# Sequence changes at the interface between an Fv and a DUF6894 domain

The target was a DUF6894 domain-containing protein from Hyphomicrobiales, and the binder was an antibody Fv. The structures and binding effects described here were all predicted by computation; none was measured in an experiment.

Target sequence: MPRYFFHARVDGDLIPDREGFELRDADQAWRAATAVAVDLVEGESAGVALSIVIVVDDGAGNIVLEMPVSEAIASLDCPPRSN

Starting Fv: VH: EVQLVESGGGLVQPGGSLRLSCAASGFTDDLPAVHWVRQAPGKGLEWVASIYTVNDDTYYADSVKGRFTISADTSKNTAYLQMNSLRAEDTAVYYCARRDPEKLFPFASGWAYWGQGTLVTVSS VL: DIQMTQSPSSLSASVGDRVTITCRASQSILIFLAWYQQKPGKAPKLLIYSARRLQSGVPSRFSGSRSGTDFTLTISSLQPEDFATYYCQQYFDSTFTFGQGTKVEIK

In silico complex, binder last:
């Protein structure tokens, strides 16, 4: 299984995920990033939430996705495709 | 059925060495991170060292830098803490800990699994 | 280093009481805070992660909350088995700082 790393960028500073998580594919990684984004913003102000970006890479140096928290919240009405 | 088991504790003189082991069993992953925490008698918890096994990144508390070395053998699902130049203040119960491997948000989890601890006594 | 200041250092309470323990971080740690319970002679047990999330198997009388850098563990109705020492821990950075602990004694 591929391993994906879910970093958080807050005000330009990267908070690295050093463990990663094994997921089937990039679609699962997208859903995981959405859930991480929602979890990070619970109890935060709207301004702080807008400054957070989830950066996912595949451990080989490839950025799989970058997800601003605002996009994660908006995407809750349009769930990712599943296989 | 999942567990962490520490071993290798004992009585040692100041300046001596010990090697602790943390054996993982029943987990569904290859042990991507292991953390060592110690607790001196009657005292609180103190983080000691961590290893991230994907790229062998290691981190140490200032109190142990240069004396302790954390390592892992993922083929054996085991982490190690090599303790050199031991001092009386290193006397503690040593725990290993890790996060729940089934959590979707690994950096958002605390350490769900702990071993039973192994006692290290540094005394003349 | 990130300092975690926990209070009170100890408290006594009766079965059924609401108990509140606080932990303050010296800088922002977002939600990267955990609460542990430790009984004498035992390893710590994870209660709360991500400041507010209840770990599986932990009774619902335990809850966590966050306001900025101030974090609170609440036991809504203290039970005899809740006699223990409680620790907060930040896992925002690679120093993994614990609070000093709060000993809860049952009257």
């Amino acid at each position: 299984m591929p391993r994906y790393f879910f970093h958080a960028r807050v005000d330009g500073d990267l908070i690295p995920d050093r463990e990663g998580f094994e997921l089937r594919d990039a679609d699962q990684a997208w859903r995981a990033a959405t859930a991480v984004a929602v979890d990070l913003v619970e109890g935060e102000s709207a301004g702080v939430a807008l400054s957070i970006v989830i950066v996912v890479d595949d451990g080989a140096g490839n950025i799989v996705l970058e997800m601003p928290v605002s996009e994660a919240i908006a995407s809750l009405d349009c769930p990712p495709r599943s296989n | 059925e999942v567990q962490l088991v520490e071993s290798g504790g004992g009585l040692v003189q100041p300046g001596g060495s010990l090697r602790l082991s943390c054996a993982a069993s029943g987990f569904t992953d290859d042990l991507p991170a292991v953390h060592w925490v110690r607790q001196a008698p009657g005292k609180g918890l103190e983080w000691v060292a961590s290893i991230y096994t994907v790229n062998d990144d290691t981190y140490y508390a200032d109190s142990v830098k240069g004396r302790f070395t954390i390592s892992a053998d993922t083929s054996k699902n085991t982490a190690y803490l090599q303790m050199n130049s031991l001092r009386a203040e290193d006397t503690a119960v040593y725990y290993c800990a890790r996060r729940d491997p089934e959590k979707l948000f690994p950096f958002a989890s605390g350490w769900a699994y702990w071993g039973q601890g192994t006692l290290v006594t540094v005394s003349s | 280093d990130i300092q975690m200041t926990q209070s009170p250092s100890s408290l006594s309470a009766s079965v059924g009481d609401r108990v509140t323990i606080t932990c303050r971080a010296s800088q922002s740690i977002l939600i990267f805070l955990a609460w542990y319970q430790q009984k004498p002679g035992k390893a710590p047990k994870l209660l709360i992660y991500s400041a507010r999330r209840l770990q599986s198997g932990v009774p619902s009388r335990f809850s966590g909350s966050r306001s900025g850098t101030d974090f609170t563990l609440t036991i809504s109705s203290l039970q005899p088995e809740d006699f223990a020492t409680y620790y907060c821990q930040q896992y925002f950075d690679s120093t993994f700082t614990f609070g000093q602990g709060t000993k809860v004694e049952i009257k």

## CDR-H3 and CDR-L1 over the hydrophobic surface

Residues were numbered sequentially along each chain. The first trial combined VH F107I, in CDR-H3, with VL L30F, in CDR-L1. In the starting design, F107 packed against F6, D17 and V36 of the target, while L30 made only slight contact with V10, I15 and E44. Introducing F107I and L30F into the binder was predicted to increase its affinity for the target, and both mutations were carried forward in the new parent. I107 now lay against A8, I15 and D17, and F30 packed on V10. The larger aromatic side chain at position 30 probably covered more of the nonpolar surface, although the two contributions were not separated.

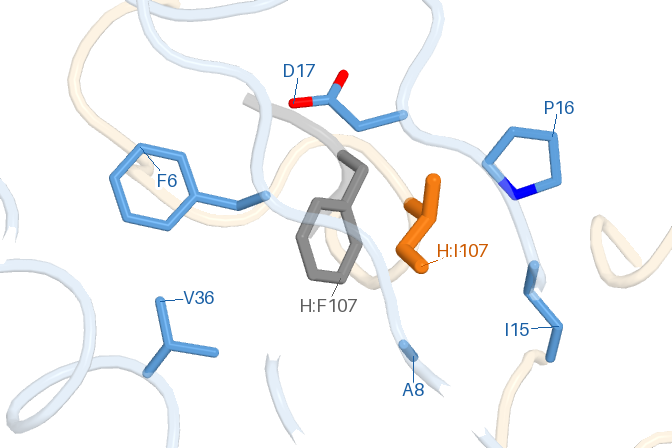
Close-up of VH F107I, with the old side chain in gray, the new one in orange and target residues F6, A8, I15, P16, D17 and V36 in blue. The close-ups each come from a single predicted structure, whose polar contacts are dashed; a bond that most other predictions lack is treated as absent in the text.

## The VH surface facing E19

The second trial paired P32H in CDR-H1 with R99Y in CDR-H3, both in VH. P32 packed on the target's E19. R99 packed on the same residue and formed a salt bridge with it. The predicted binding affinity following P32H and R99Y turned out far lower, and the parent was retained. Neither new side chain could be placed with confidence, so no new contacts could be described. A likely contribution was the loss of positive charge opposite E19, since tyrosine cannot replace the salt bridge, but P32H may also have done harm.

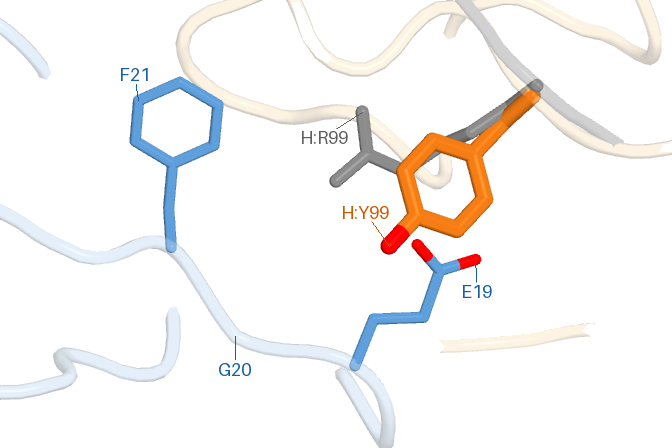
Close-up of VH R99Y, laid onto the earlier design's pose, with target residues E19, G20 and F21.

The next trial joined VH Y52D, in CDR-H2, to VL F30W, in CDR-L1. Y52 packed against R18 and E19 of the target, and F30 rested on V10. The bottom line on Y52D with F30W was much poorer predicted binding, and neither mutation was kept. The model gave no reliable placement for D52 or W30. Aspartate lacks the broad aromatic ring with which Y52 covered R18 and E19, which may explain part of the loss; the share due to F30W remained unknown.

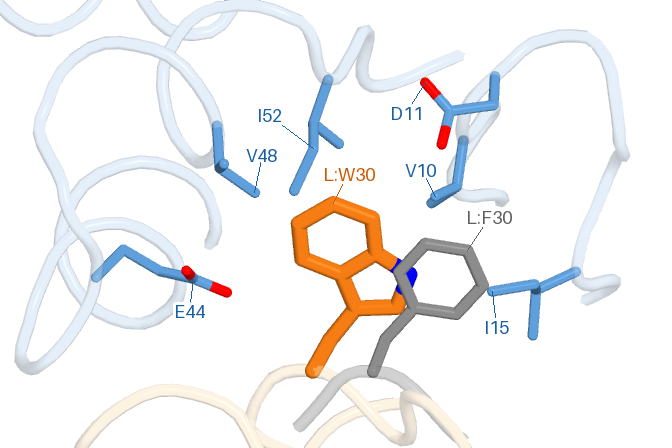
Close-up of VL F30W, with target residues V10, D11, I15, E44, V48 and I52.

In the fourth trial, A33P in CDR-H1 was combined with I107L in CDR-H3, both in VH. A33 packed on E19, and I107 on A8, I15 and D17. Introducing A33P and I107L into the binder decreased its predicted affinity for the target by a large margin, and the parent stood. P33 still met E19, but neighboring P32 no longer did, and L107 kept only the contact with I15. Proline restricts the backbone and leucine is branched differently from isoleucine, so either change could have disturbed the local fit.

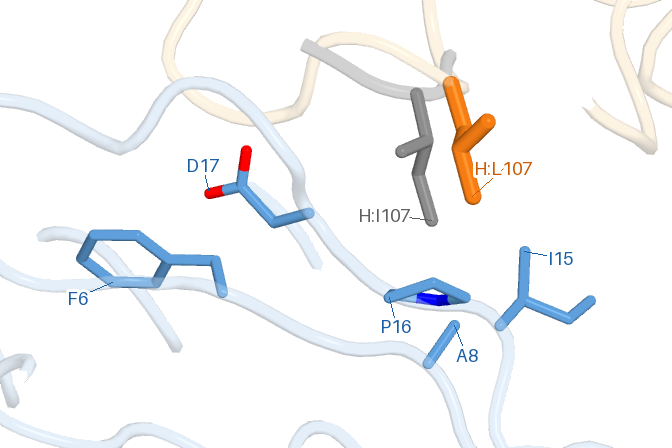
Close-up of VH I107L, with target residues F6, A8, I15, P16 and D17.

## Charged residues of CDR-H2 and CDR-L2

The fifth trial changed VH D57R, in CDR-H2, and VL R53L, in CDR-L2. D57 lay close to the target's R18 with little direct contact. R53 formed salt bridges with D39 and E42 and also packed on E42. The predicted binding affinity following D57R and R53L was lower, so the parent was unchanged. R57 placed a second positive charge near R18, while L53 packed on D39 but could not form a salt bridge. Both changes made the charge pairing less favorable, which probably accounted for the result, although their shares could not be divided.

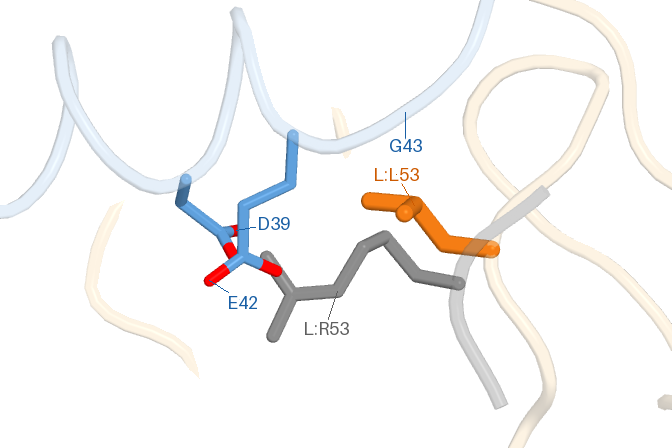
Close-up of VL R53L, with target residues D39, E42 and G43.

## The CDR-H3 loop and its neighbor in CDR-L1

The sixth trial introduced P101S and F105G, both in CDR-H3 of VH. P101 only grazed the target's F21, whereas F105 packed on F6, V36 and L40. The bottom line on P101S with F105G was predicted binding about equal to the parent's, and neither mutation was carried forward. S101 stayed near F21, and G105 made only slight contact with F6 and D17. I107 gained a contact with L40 but lost those with I15 and D17, while P106 exchanged E19 for I15. These rearrangements may have compensated for the missing phenyl ring, though the contacts did not establish this.

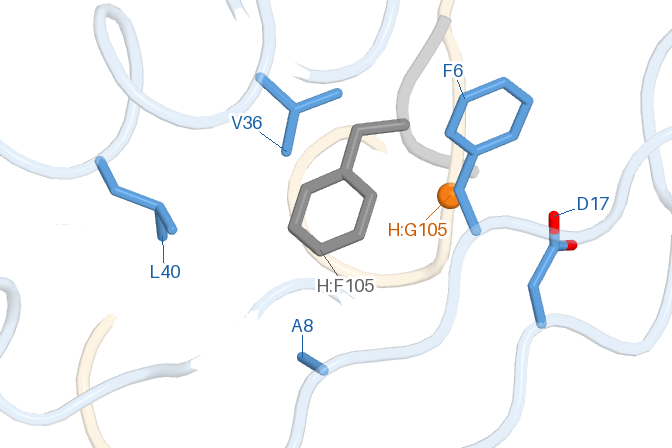
Close-up of VH F105G, with target residues F6, A8, D17, V36 and L40.

The following trial combined VH L104K, in CDR-H3, with VL F30H, in CDR-L1. L104 packed on F21 of the target and F30 on V10. Introducing L104K and F30H into the binder left its predicted affinity for the target about the same, and the parent was kept. K104 still packed on F21, and H30 on V10 as well as D11. Lysine's long hydrocarbon portion and histidine's aromatic ring plausibly preserved enough of the original packing.

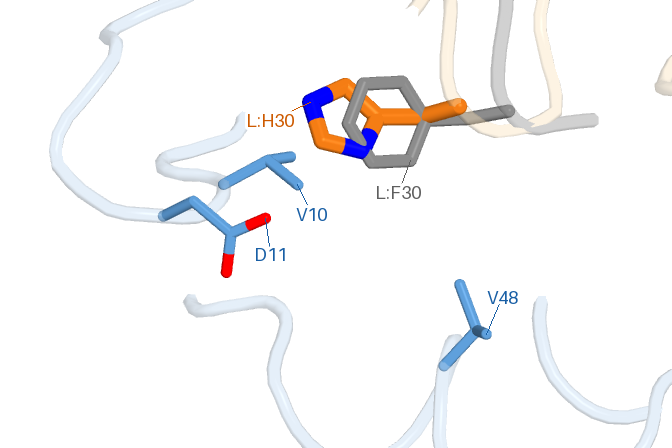
Close-up of VL F30H, with target residues V10, D11 and V48.

## CDR-H2 near F5, R18 and E19

The eighth trial joined N55Q in CDR-H2 to K103H in CDR-H3, both in VH. N55 had no steady contact with the target, and K103 only brushed F21. The predicted binding affinity following N55Q and K103H was higher, and both mutations entered the new parent. Q55 packed on F5, while H103 made slight contact with F21 and D39. The longer glutamine side chain probably helped CDR-H2 reach F5, but the effect of N55Q was not isolated from that of K103H.

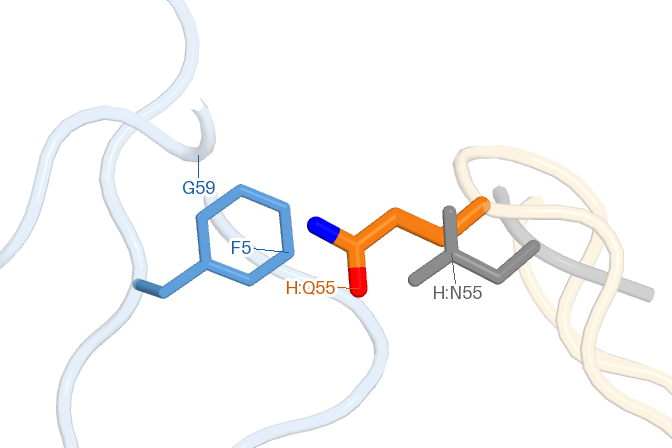
Close-up of VH N55Q, with target residues F5 and G59.

The ninth trial tested VH Y52K alone. In the parent, Y52 again packed on R18 and E19 of the target. The bottom line on Y52K was far poorer predicted binding, and tyrosine was retained. K52 had no trustworthy modelled position. Lysine offers a positive charge that might suit E19, but it has no aromatic ring and would also sit near the positive R18. The missing ring was the likelier cause.

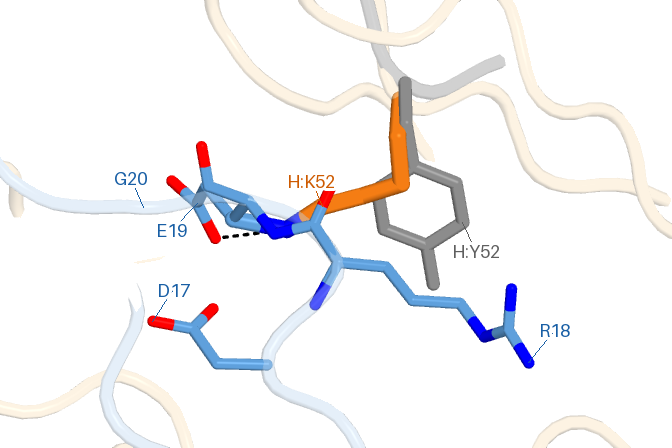
Close-up of VH Y52K, with target residues D17, R18, E19 and G20.

## CDR-L1 beside L40 and E44

The tenth trial made the single mutation VL I31R, in CDR-L1. I31 lay near L40 and E44 of the target but touched them only slightly. Introducing I31R into the binder left its predicted affinity for the target about the same, and I31 was kept. The R31 side chain nevertheless hydrogen-bonded to the backbone of L40 and E42, packed on L40 and formed a salt bridge with E44. Nearby, F30 gained contact with E44, and F32 with L40. The contacts alone did not explain why these additions brought no predicted gain.

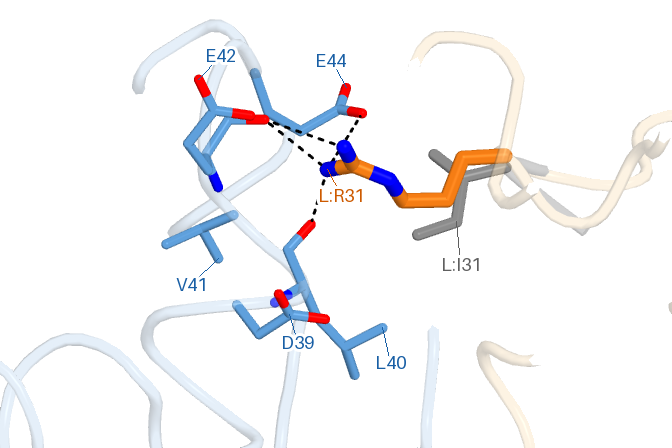
Close-up of VL I31R, with target residues D39, L40, V41, E42 and E44.

The next trial tested VL I31T at the same position, against the same slight contacts with L40 and E44. The predicted binding affinity following I31T was about unchanged, and the parent again stood. T31 remained only loosely near E44, while F32 gained packing on L40. Because I31 had contributed little direct contact, a smaller, polar side chain was plausibly tolerated.

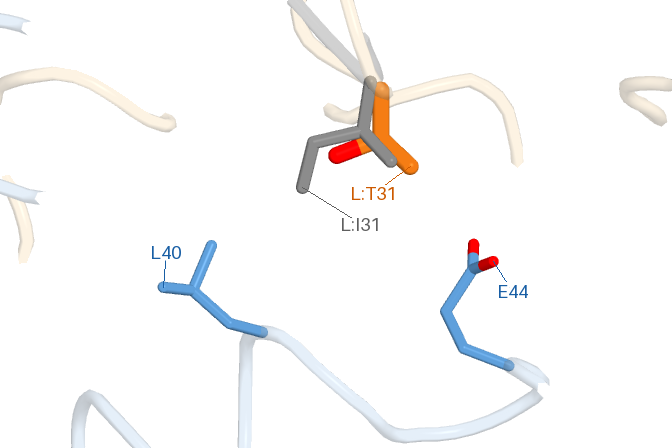
Close-up of VL I31T, with target residues L40 and E44.

## CDR-H2 and CDR-H3 across the VH interface

The twelfth trial returned to CDR-H2 with VH Y52V alone. Y52 still packed on the target's R18 and E19. The bottom line on Y52V was much poorer predicted binding, and the mutation was not kept. No dependable placement was obtained for V52. Valine is nonpolar but much smaller than tyrosine and has no ring, so it probably could not cover the same surface.

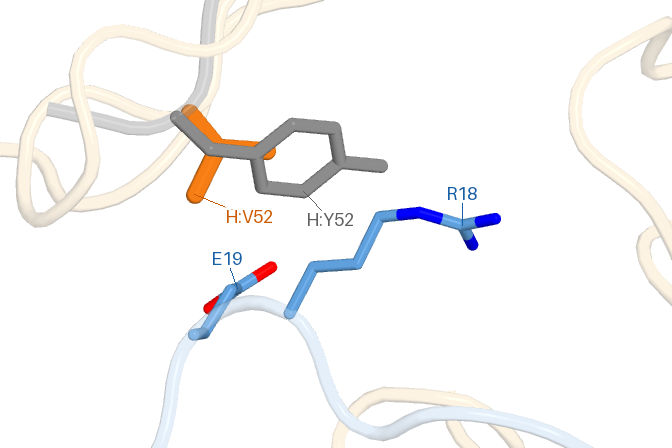
Close-up of VH Y52V, with target residues R18 and E19.

The thirteenth trial tested VH F105P, in CDR-H3. F105 packed on F6, V36 and L40 of the target. Introducing F105P into the binder increased its predicted affinity for the target, and P105 was carried forward. P105 packed only on V36, while L104 gained contact with F6. I107 lost its contact with I15, and D29 of VH came near the like-charged E19. The contact changes did not clearly account for the gain; proline's restriction of the loop may have helped.

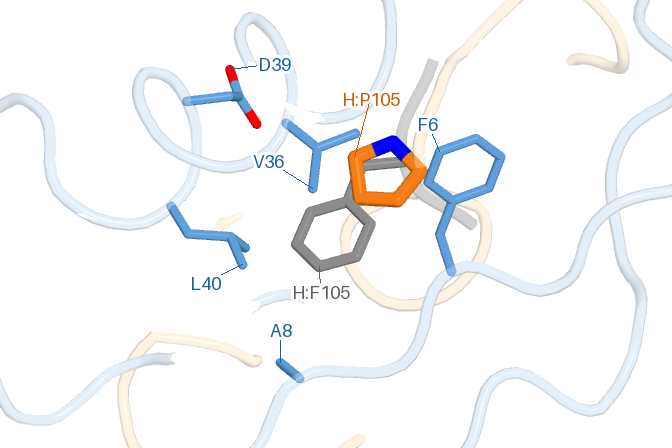
Close-up of VH F105P, with target residues F6, A8, V36, D39 and L40.

In the next trial, VH P106R, in CDR-H3, was combined with VL D93S, in CDR-L3. P106 packed on D17, E19 and G20 of the target, whereas D93 had no steady contact. The predicted binding affinity following P106R and D93S was lower, and the parent was retained. R106 formed a salt bridge with D39, but P105 shifted from V36 to F21, and I107 left D17 for H7 and L40. The new charge pair probably did not make up for the disturbed packing. S93 still lacked a steady contact, and its effect was not tested separately.

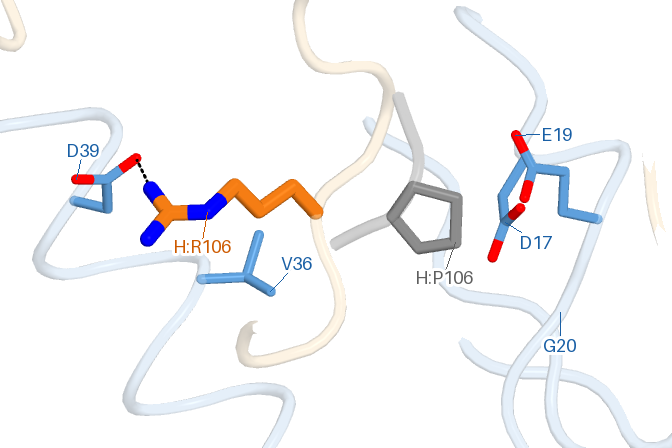
Close-up of VH P106R, with target residues D17, E19, G20, V36 and D39.

The fifteenth trial combined VH Y52E, in CDR-H2, with A108N, in CDR-H3. Y52 packed on R18 and E19, and A108 made slight contact with L40 of the target. The bottom line on Y52E with A108N was far poorer predicted binding, and neither mutation was adopted. E52 packed on R18 and formed a salt bridge with it, while N108 hydrogen-bonded to D39 and packed on L40. However, Y59 lost its packing on R18, and Q55 its contact with F5. The charge pair apparently did not replace the aromatic surface of Y52, although A108N may also have contributed.

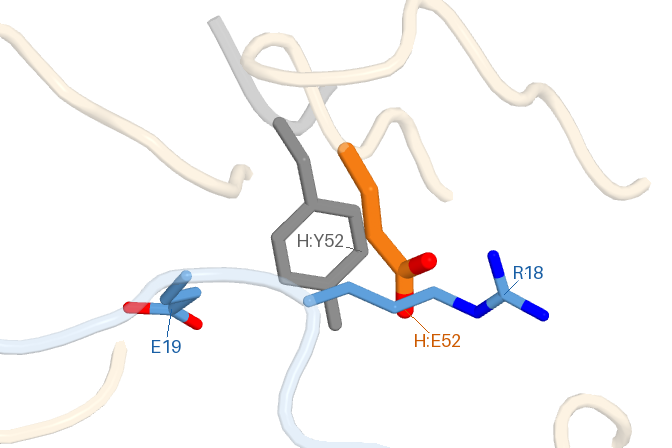
Close-up of VH Y52E, with target residues R18 and E19.

## The resulting Fv

The best design overall was the one that emerged from the F105P trial. It carried N55Q, K103H, F105P and F107I in VH and L30F in VL, and was predicted to bind far better than the starting Fv. Confidence in its modelled interface was moderate.

Final Fv: VH: EVQLVESGGGLVQPGGSLRLSCAASGFTDDLPAVHWVRQAPGKGLEWVASIYTVQDDTYYADSVKGRFTISADTSKNTAYLQMNSLRAEDTAVYYCARRDPEHLPPIASGWAYWGQGTLVTVSS VL: DIQMTQSPSSLSASVGDRVTITCRASQSIFIFLAWYQQKPGKAPKLLIYSARRLQSGVPSRFSGSRSGTDFTLTISSLQPEDFATYYCQQYFDSTFTFGQGTKVEIK

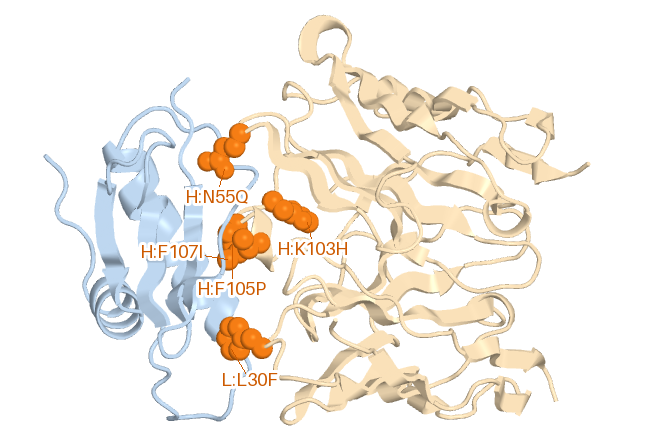
The whole final complex, with the target in pale blue, the binder in pale orange and the side chains that differ from the start shown as orange spheres.

## What the target favored in a binder

The predictions favored keeping an aromatic tyrosine at VH 52, over R18 and E19. Lysine and valine each failed there alone, and aspartate and glutamate failed in combinations; neither charge nor small size sufficed. Nearby, a positive side chain at VH 99 suited E19, though R99Y was tested only alongside P32H. Glutamine at VH 55 was favored for reaching F5, with the doubt left by its pairing with K103H.

In CDR-H3, the predictions supported compact, nonpolar residues: proline at 105 and 106, and isoleucine at 107, near V36, D17 and A8. Only F105P was tested alone. An aromatic residue at VL 30 suited V10, where histidine appeared tolerable, while VL 31 accepted isoleucine, arginine or threonine with little predicted effect.

Around D39, E42 and E44, the arginines at VL 52, 53 and 66 offered matching positive charge. The predictions advised against removing that charge at VL 53 or placing positive charge beside R18 at VH 57, although those two changes were tested only together. More broadly, an added salt bridge was no assurance of stronger predicted binding where it came at the expense of established packing.